The target is a DUF1798 domain-containing protein from Staphylococcus.

Target sequence: MYELINQFLDELQYMEQRFDAVKHEQEEDSFYSIVLPYAERIDALIADLKTYQNVITQKVNYFNESKFSLLISNLQDLSVECHFARTSRKLFNEKLKAVRYDLNQIKRNGECND

Starting antibody Fv, each chain numbered sequentially: VH: QVQLQESGPGLVKPSETLSLTCTVSGFSLSSSVFHWVRQAPGKGLEWLGVILSSGFTFYNTPFTSRLTISVDTSKNQFSLKLSSVTAADTAVYYCARYEGDAIAHWGQGTLVTVSS VL: EIVLTQSPDFQSVTPKEKVTITCRASQSVKDNLHWYQQKPDQSPKLLIKHVSTLESGIPSRFSGSGSGTDFTLTINSLEAEDAATYYCQQTQKRSVTFGQGTKLEIK

The predicted pose of the binder on its target:
């Protein structure tokens, strides 16, 4: 679990850097050769994260089923939205911060309990 | 090698649902991206939609209310359903696979005629 | 939607001559432009991907060039078997589009 959370934190850093580059250049990546393969790789990591849903919602007071579902939805959104210049900077950054906070809650509580 | 084969009825009545199946061999369905393309007699190629390896689908705008693309990985098949057909839906229908940054593998095509 | 407009719609050609077909995109597709050949009663066949990369098994007399919005397919020494309809296609956007086609016939 900890390794997976660290992978997601690394991917958030990549998504943030990706979005900044796309916003600066105002160019969009090719959908089928760039955007789609990245989004599919994140979806595979999300599938792994879902296997821990019960552990996370039982051990981390911050999480319930609704908050876990929102985390998943925001991760899916970010993995696509980071590639487009037309994505709102405000909304993207709000999702990014929320997801980073959520992942850090999982990481901190997992370390303390183990 | 890689082969795609369309199958389904060649004749469909107006207002009914056109239903086609693409049988795939030579690769795994679960890791692939598939398209449906049609060609009316004497006309050009028209893209209908795509199904991604995740199962998500995207349809060409005119077809969003009538088109369903789905996959059955246990049978190595994916399918197309087009509801409420008219004579304008008469075409050769192709299934095709995206690979190597292009739609590289095409089925032989199947003619579907919409007629009373 | 990205519209691809080919020119010409039809061309009657003599063997061994050079043939040029153009494709114009309504907005930039960068290098996500591909060319297909379709002979009568056959499926489309990928000729060139990403503007200029020949697909395996395609004769070297076929070549492609261009970028952004303006693209060209060239057949350097036409052979009788090249009589077909040619389509350009873009994959820049999720919604794929094809050009209207260019039909080549032998004189």
């Amino acid at each position: 679990m900890y390794e997976l959370i660290n992978q997601f934190l690394d991917e958030l850093q990549y998504m943030e850097q990706r979005f900044d580059a796309v916003k600066h250049e105002q160019e969009e990546d090719s959908f089928y050769s760039i955007v789609l393969p990245y989004a599919e790789r994140i979806d595979a990591l999300i599938a792994d994260l879902k296997t821990y849903q019960n552990v996370i919602t039982q051990k981390v007071n911050y999480f319930n089923e609704s908050k876990f579902s929102l985390l998943i939805s925001n991760l899916q959104d970010l993995s696509v939205e980071c590639h487009f210049a037309r994505t709102s900077r405000k909304l993207f950054n709000e999702k990014l911060k929320a997801v980073r906070y959520d992942l850090n809650q999982i990481k901190r509580n997992g370390e303390c309990n183990d | 090698q890689v082969q795609l084969q369309e199958s389904g009825p060649g004749l469909v009545k107006p207002s009914e649902t056109l239903s086609l199946t693409c049988t795939v061999s030579g690769f795994s369905l679960s890791s692939s991206v598939f398209h449906w393309v049609r060609q009316a007699p004497g006309k050009g190629l028209e893209w209908l939609g795509v199904i991604l390896s995740s199962g998500f689908t995207f349809y060409n705008t005119p077809f969003t209310s009538r088109l369903t693309i789905s996959v059955d990985t246990s049978k190595n098949q994916f399918s197309l359903k087009l509801s409420s057909v008219t004579a304008a839906d008469t075409a050769v229908y192709y299934c095709a696979r995206y690979e190597g940054d292009a739609i590289a593998h095409w089925g032989q095509g199947t003619l579907v005629t919409v007629s009373s | 939607e990205i519209v691809l407009t080919q020119s010409p719609d039809f061309q009657s050609v003599t063997p061994k001559e050079k043939v040029t077909i153009t494709c114009r995109a309504s907005q930039s597709v960068k290098d996500n432009l591909h060319w297909y050949q379709q002979k009568p009663d056959q499926s489309p066949k990928l000729l060139i991907k990403h503007v200029s990369t020949l697909e395996s098994g395609i004769p070297s007399r076929f070549s492609g060039s261009g970028s952004g919005t303006d693209f060209t397919l060239t057949i350097n020494s036409l052979e009788a078997e090249d009589a077909a309809t040619y389509y350009c296609q873009q994959t820049q956007k999720r919604s794929v589009t094809f050009g209207q086609g260019t039909k080549l016939e032998i004189k």

All structures and binding outcomes here are computed predictions, not measurements.

The first candidate swaps heavy-chain valine 33 to arginine in CDR-H1 and valine 50 to phenylalanine in CDR-H2. The starting antibody serves as the working design and has no reliable placement on the target, so what its residues touch is unknown. The candidate is predicted to underperform it. Its own placement is also uncertain, so contacts cannot explain the loss.

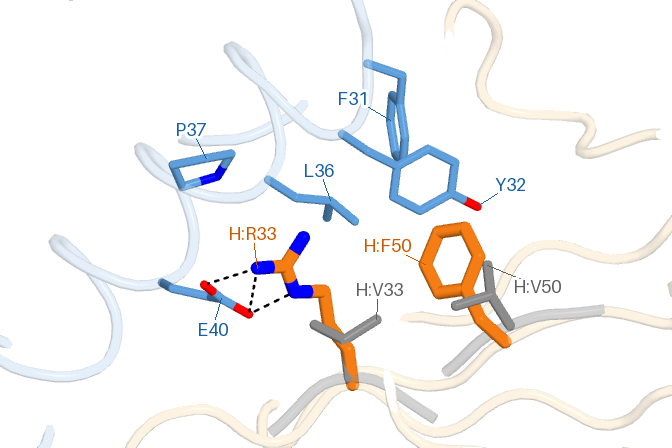
Heavy-chain valine 33 to arginine and valine 50 to phenylalanine, overlaid on the new pose, with old side chains gray, new ones orange and target Phe31, Tyr32, Leu36 and Glu40 blue. Throughout, dashed lines are the polar contacts of just the one model drawn; the text counts only contacts that most of the models share.

Light-chain threonine 91 to phenylalanine puts an aromatic ring at a small, polar position in CDR-L3. The thing to know about this swap is that it weakens the predicted interaction. No dependable pose emerges.

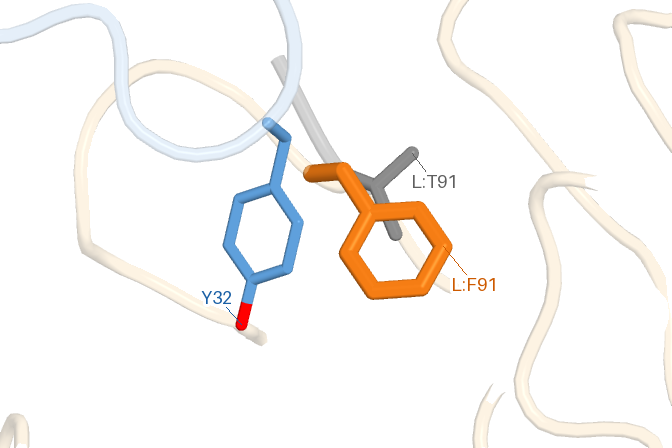
Light-chain threonine 91 to phenylalanine, overlaid near target Tyr32.

Heavy-chain tyrosine 98 to isoleucine, in CDR-H3, comes with light-chain lysine 93 to methionine, in CDR-L3. The pair seems not to matter for modelled binding. Losing a ring and a charge leaves the placement unresolved, and neither swap is kept.

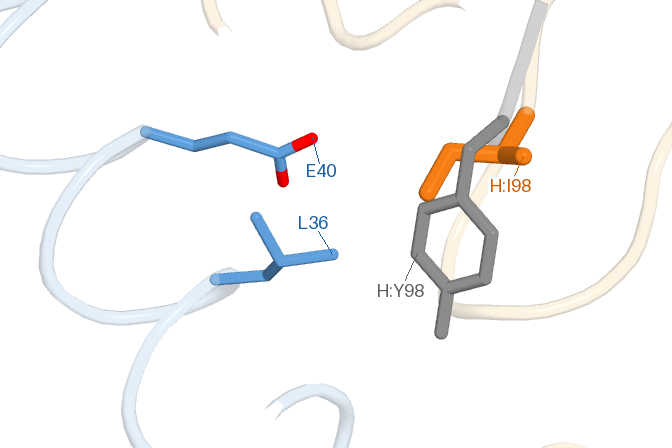
Heavy-chain tyrosine 98 to isoleucine, overlaid near target Leu36 and Glu40.

Heavy-chain tyrosine 98 to threonine and light-chain lysine 30 to serine, in CDR-L1, both introduce short hydroxyl side chains. This candidate is predicted to underperform the working design. Without a settled pose or separate tests, neither swap can be blamed.

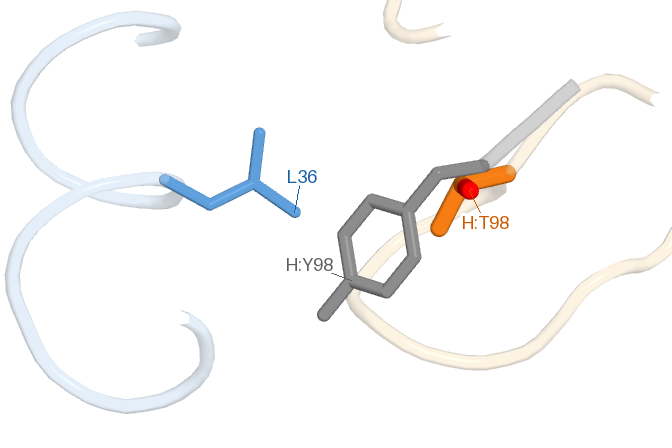
Heavy-chain tyrosine 98 to threonine, overlaid near target Leu36.

Heavy-chain leucine 52 to aspartate replaces a hydrophobic CDR-H2 residue with an acid. What matters here is that the computed interaction weakens. The position may prefer a nonpolar side chain, though the pose is too uncertain to show why.

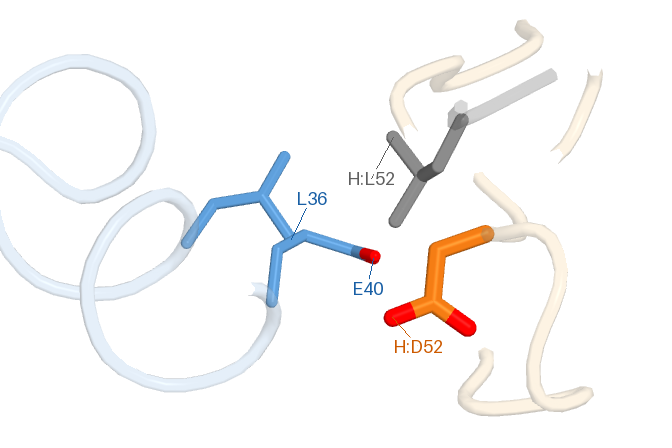
Heavy-chain leucine 52 to aspartate, with target Leu36 and Glu40.

Heavy-chain serine 53 to arginine adds a positive charge to CDR-H2, while light-chain arginine 94 to leucine removes one from CDR-L3. Together they seem to make little difference to predicted binding. The antibody remains unplaced, and both are set aside.

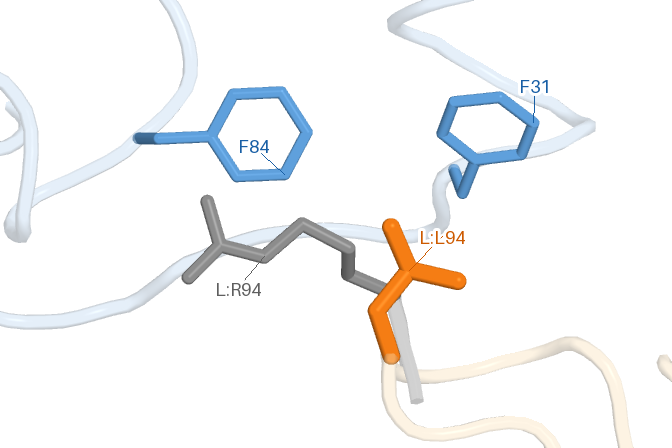
Light-chain arginine 94 to leucine, overlaid near target Phe31 and Phe84.

The next candidate combines heavy-chain valine 50 to glutamate with heavy-chain tyrosine 98 to tryptophan. Its predicted standing is below the working design. No trustworthy structure shows whether the acid or the larger ring is responsible.

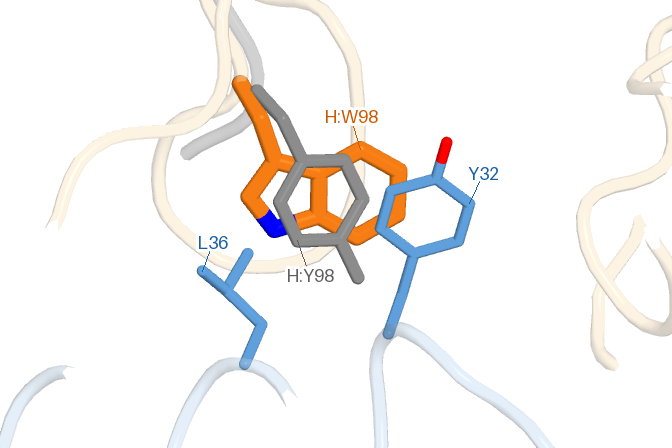
Heavy-chain tyrosine 98 to tryptophan, overlaid near target Tyr32 and Leu36.

Light-chain threonine 91 to methionine and lysine 93 to valine make CDR-L3 more hydrophobic. The point to note is that they weaken the modelled interaction. Their contacts are too uncertain to supply a reason.

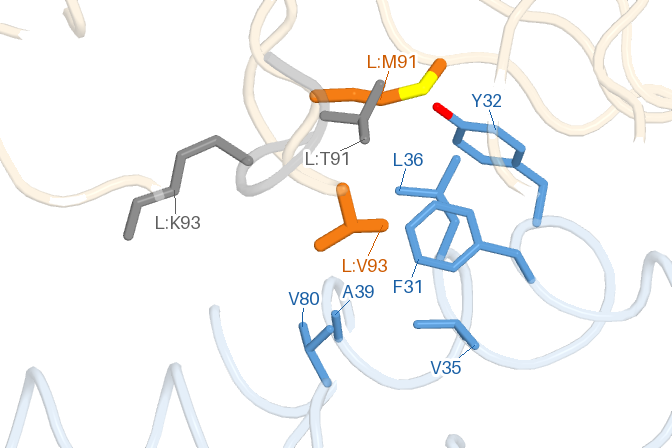
Light-chain threonine 91 to methionine and lysine 93 to valine, overlaid near target Phe31, Tyr32, Leu36 and Val80.

Heavy-chain serine 54 to glutamate brings a longer, acidic side chain into CDR-H2. It seems not to matter for predicted binding. The pose stays unsettled, and serine is retained.

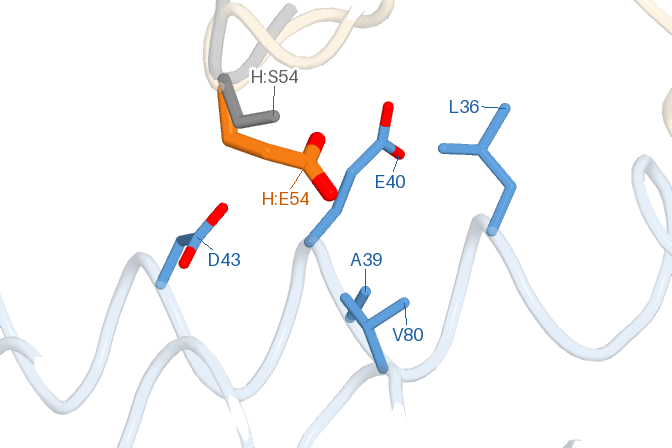
Heavy-chain serine 54 to glutamate, overlaid near target Leu36, Ala39, Glu40 and Asp43.

Heavy-chain tyrosine 98 to phenylalanine removes only a hydroxyl. The candidate is predicted to roughly match the working design, which remains the starting antibody. The hydroxyl appears dispensable here, although neither version is reliably placed.

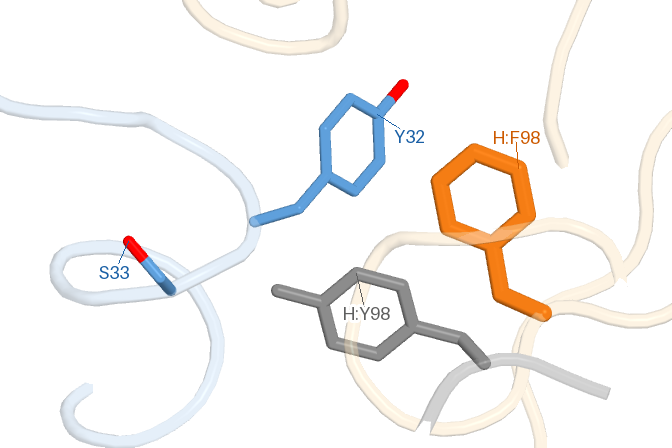
Heavy-chain tyrosine 98 to phenylalanine, with target Tyr32 and Ser33.

Heavy-chain serine 54 to threonine adds a methyl group to a residue with no established contacts. The thing to know about this swap is that it greatly strengthens the predicted interaction. The antibody now has a credible pose, with heavy-chain Thr54 resting against Ala39 and Asp43 on a target helix. Since glutamate brought no gain, added size alone is an unlikely explanation. A compact, branched side chain probably fits the helix surface and may also steady the loop. This becomes the working design.

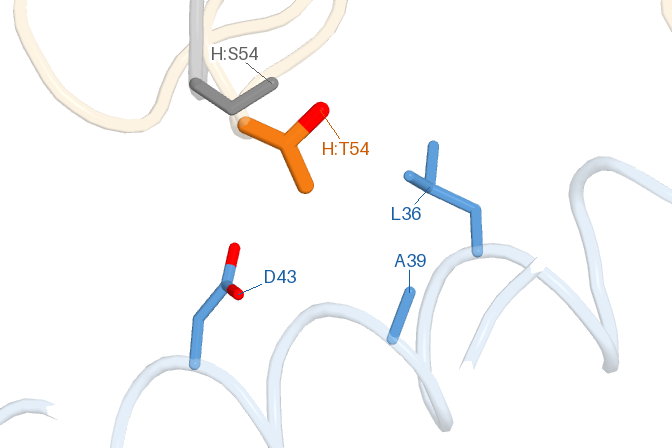
Heavy-chain serine 54 to threonine, overlaid near target Leu36, Ala39 and Asp43.

Heavy-chain alanine 104 to glutamate changes a CDR-H3 residue that makes no consistent contact with the target. It seems to have little bearing on computed binding. Glutamate finds no lasting partner either, which probably explains the indifference, and alanine stays.

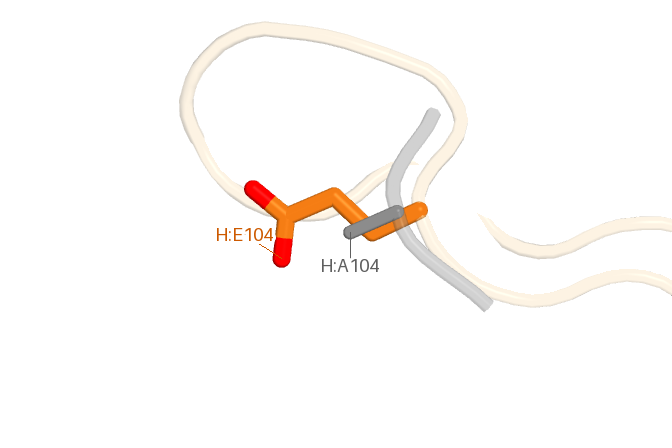
Heavy-chain alanine 104 to glutamate, with no target residue near enough to draw.

Light-chain asparagine 32 to glutamate, in CDR-L1, is paired with light-chain lysine 93 to glutamine. The asparagine hydrogen-bonds to target Ser30, and the lysine forms a salt bridge with target Glu28. The candidate is predicted to outperform the working design and replaces it. Light-chain Glu32 hydrogen-bonds to target Ser30 and Ser33 and lies against Ser30, while light-chain Gln93 gives up the salt bridge and only grazes target Phe31 and Tyr32. The added hydrogen bonding may help, or the salt bridge may be worth little, as is common for exposed ones. Neither swap can take sole credit.

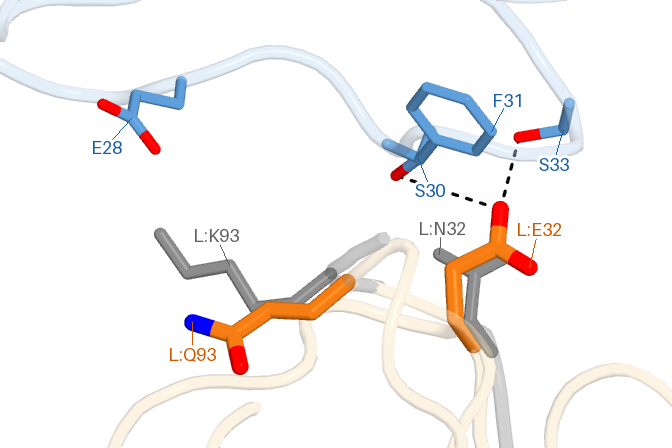
Light-chain asparagine 32 to glutamate and lysine 93 to glutamine, with target Glu28, Ser30, Phe31 and Ser33.

Light-chain glutamate 32 to asparagine restores the earlier residue, alongside light-chain arginine 94 to valine. The glutamate engages target Ser30 and Ser33, while the arginine leans on target Phe31 and makes a backbone hydrogen bond to target Tyr32. What counts is that the pair strengthens the modelled interaction, and both swaps carry forward. Light-chain Asn32 keeps only the hydrogen bond to Ser30, and light-chain Val94 preserves the arginine's contacts.

Elsewhere, heavy-chain Phe56 gains contact with target Gln76, and heavy-chain Thr54 recovers packing against target Ala39 and Asp43 that had lapsed in the preceding design. Heavy-chain Tyr98 loses a hydrogen bond to the backbone of target Tyr32, and light-chain Lys30 leaves target Glu27. Valine plausibly covers the Phe31 ring without a long, flexible, charged chain, but its effect is not isolated. The glutamate's bond to Ser33 appears dispensable.

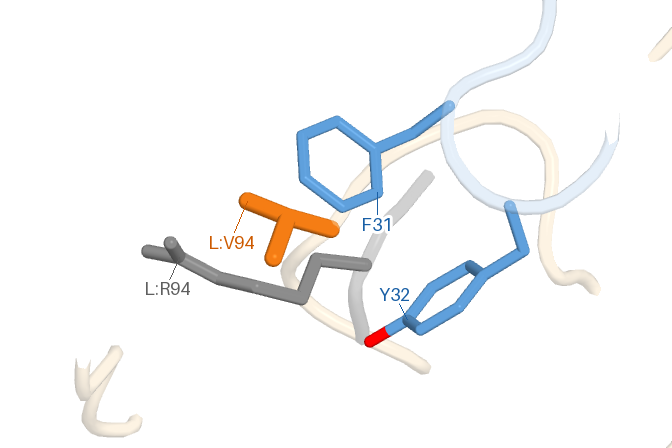
Light-chain arginine 94 to valine, with target Phe31 and Tyr32.

Heavy-chain serine 53 to tyrosine comes with heavy-chain tyrosine 98 to phenylalanine. The serine touches and hydrogen-bonds to target Glu40, and Tyr98 lies against target Tyr32. The pair seems to hurt predicted binding severely and is dropped. Heavy-chain Tyr53 spreads across target Leu36, Ala39, Glu40 and Asp43, hydrogen-bonding to the backbone of Ala39 and Glu40, while neighbouring Thr54 loses its hold on the helix. Heavy-chain Phe98 still meets target Tyr32. That swap was neutral alone, albeit in a design without a reliable pose, so the likelier cause is the bulky ring at 53 displacing Thr54.

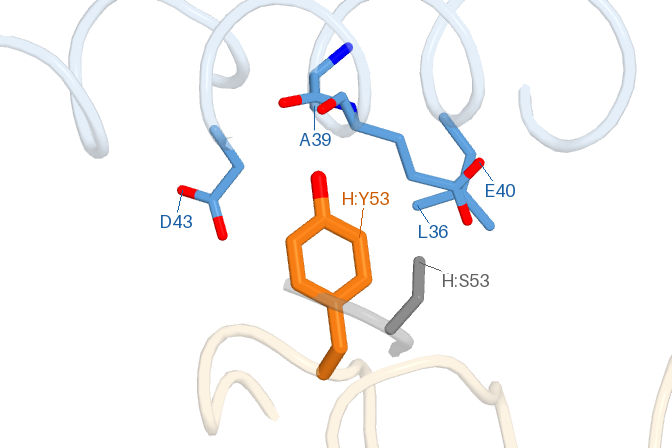
Heavy-chain serine 53 to tyrosine, with target Leu36, Ala39, Glu40 and Asp43.

Light-chain threonine 91 to asparagine changes another residue that sits against target Tyr32. The candidate is predicted to underperform the working design, so threonine stays. Asparagine keeps the contact, but the antibody shifts. Heavy-chain Ser31 gains a hydrogen bond to target Asp43, and heavy-chain Leu52 and Phe56 reach target Val80 and Glu81, respectively. Meanwhile, heavy-chain His35 leaves target Tyr32, and heavy-chain Ser53 loses target Glu40. The lost contacts are probably worth more than their replacements.

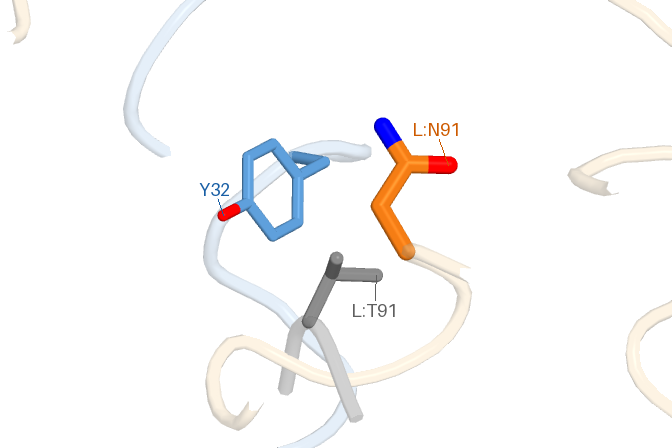
Light-chain threonine 91 to asparagine, with target Tyr32.

The best design overall carries heavy-chain serine 54 to threonine, light-chain lysine 93 to glutamine and light-chain arginine 94 to valine. It ranks far above the start in predicted binding, and its interface is modelled with moderate confidence.

Its sequence: VH: QVQLQESGPGLVKPSETLSLTCTVSGFSLSSSVFHWVRQAPGKGLEWLGVILSTGFTFYNTPFTSRLTISVDTSKNQFSLKLSSVTAADTAVYYCARYEGDAIAHWGQGTLVTVSS VL: EIVLTQSPDFQSVTPKEKVTITCRASQSVKDNLHWYQQKPDQSPKLLIKHVSTLESGIPSRFSGSGSGTDFTLTINSLEAEDAATYYCQQTQQVSVTFGQGTKLEIK

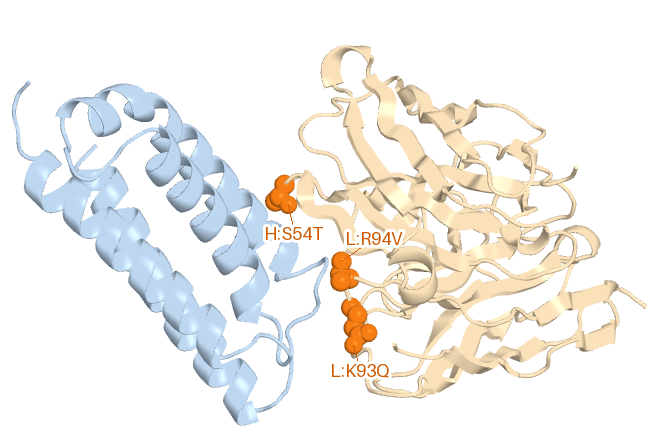
The final complex, with the target pale blue, the antibody pale orange and side chains that differ from the start as orange spheres.

The predictions favor compact side chains against the target helix spanning Leu36 to Asp43. Heavy-chain Thr54 has the clearest support, resting on target Ala39 and Asp43, while the small hydroxyl side chain of heavy-chain Ser53 bonds to target Glu40. Hydrophobic residues flank them: heavy-chain Leu52 covers target Phe31 and Leu36, heavy-chain Phe56 meets target Gln76, Asp77 and Val80, and heavy-chain Phe58 meets target Phe84. Neither heavy-chain phenylalanine was varied.

At the target loop from Glu28 to Ser33, the favored design surrounds Tyr32 with heavy-chain His35 and Tyr98 and light-chain Thr91 and Val96, and sets nonpolar light-chain Val94 against Phe31. Neutral amides at light-chain Asn32 and Gln92 hydrogen-bond to target Ser30, and light-chain Lys30 and Gln92 hold the backbone of target Glu28. A salt bridge from light-chain position 93 appears unnecessary.

The predictions argue against aspartate at heavy-chain 52 and against replacing light-chain Thr91. Less firmly, because those swaps came in pairs, they also disfavor a bulky ring at heavy-chain 53 and changes to heavy-chain Val50. New contacts are expected to be a poor trade when they pull heavy-chain Ser53 or Thr54 off the target helix.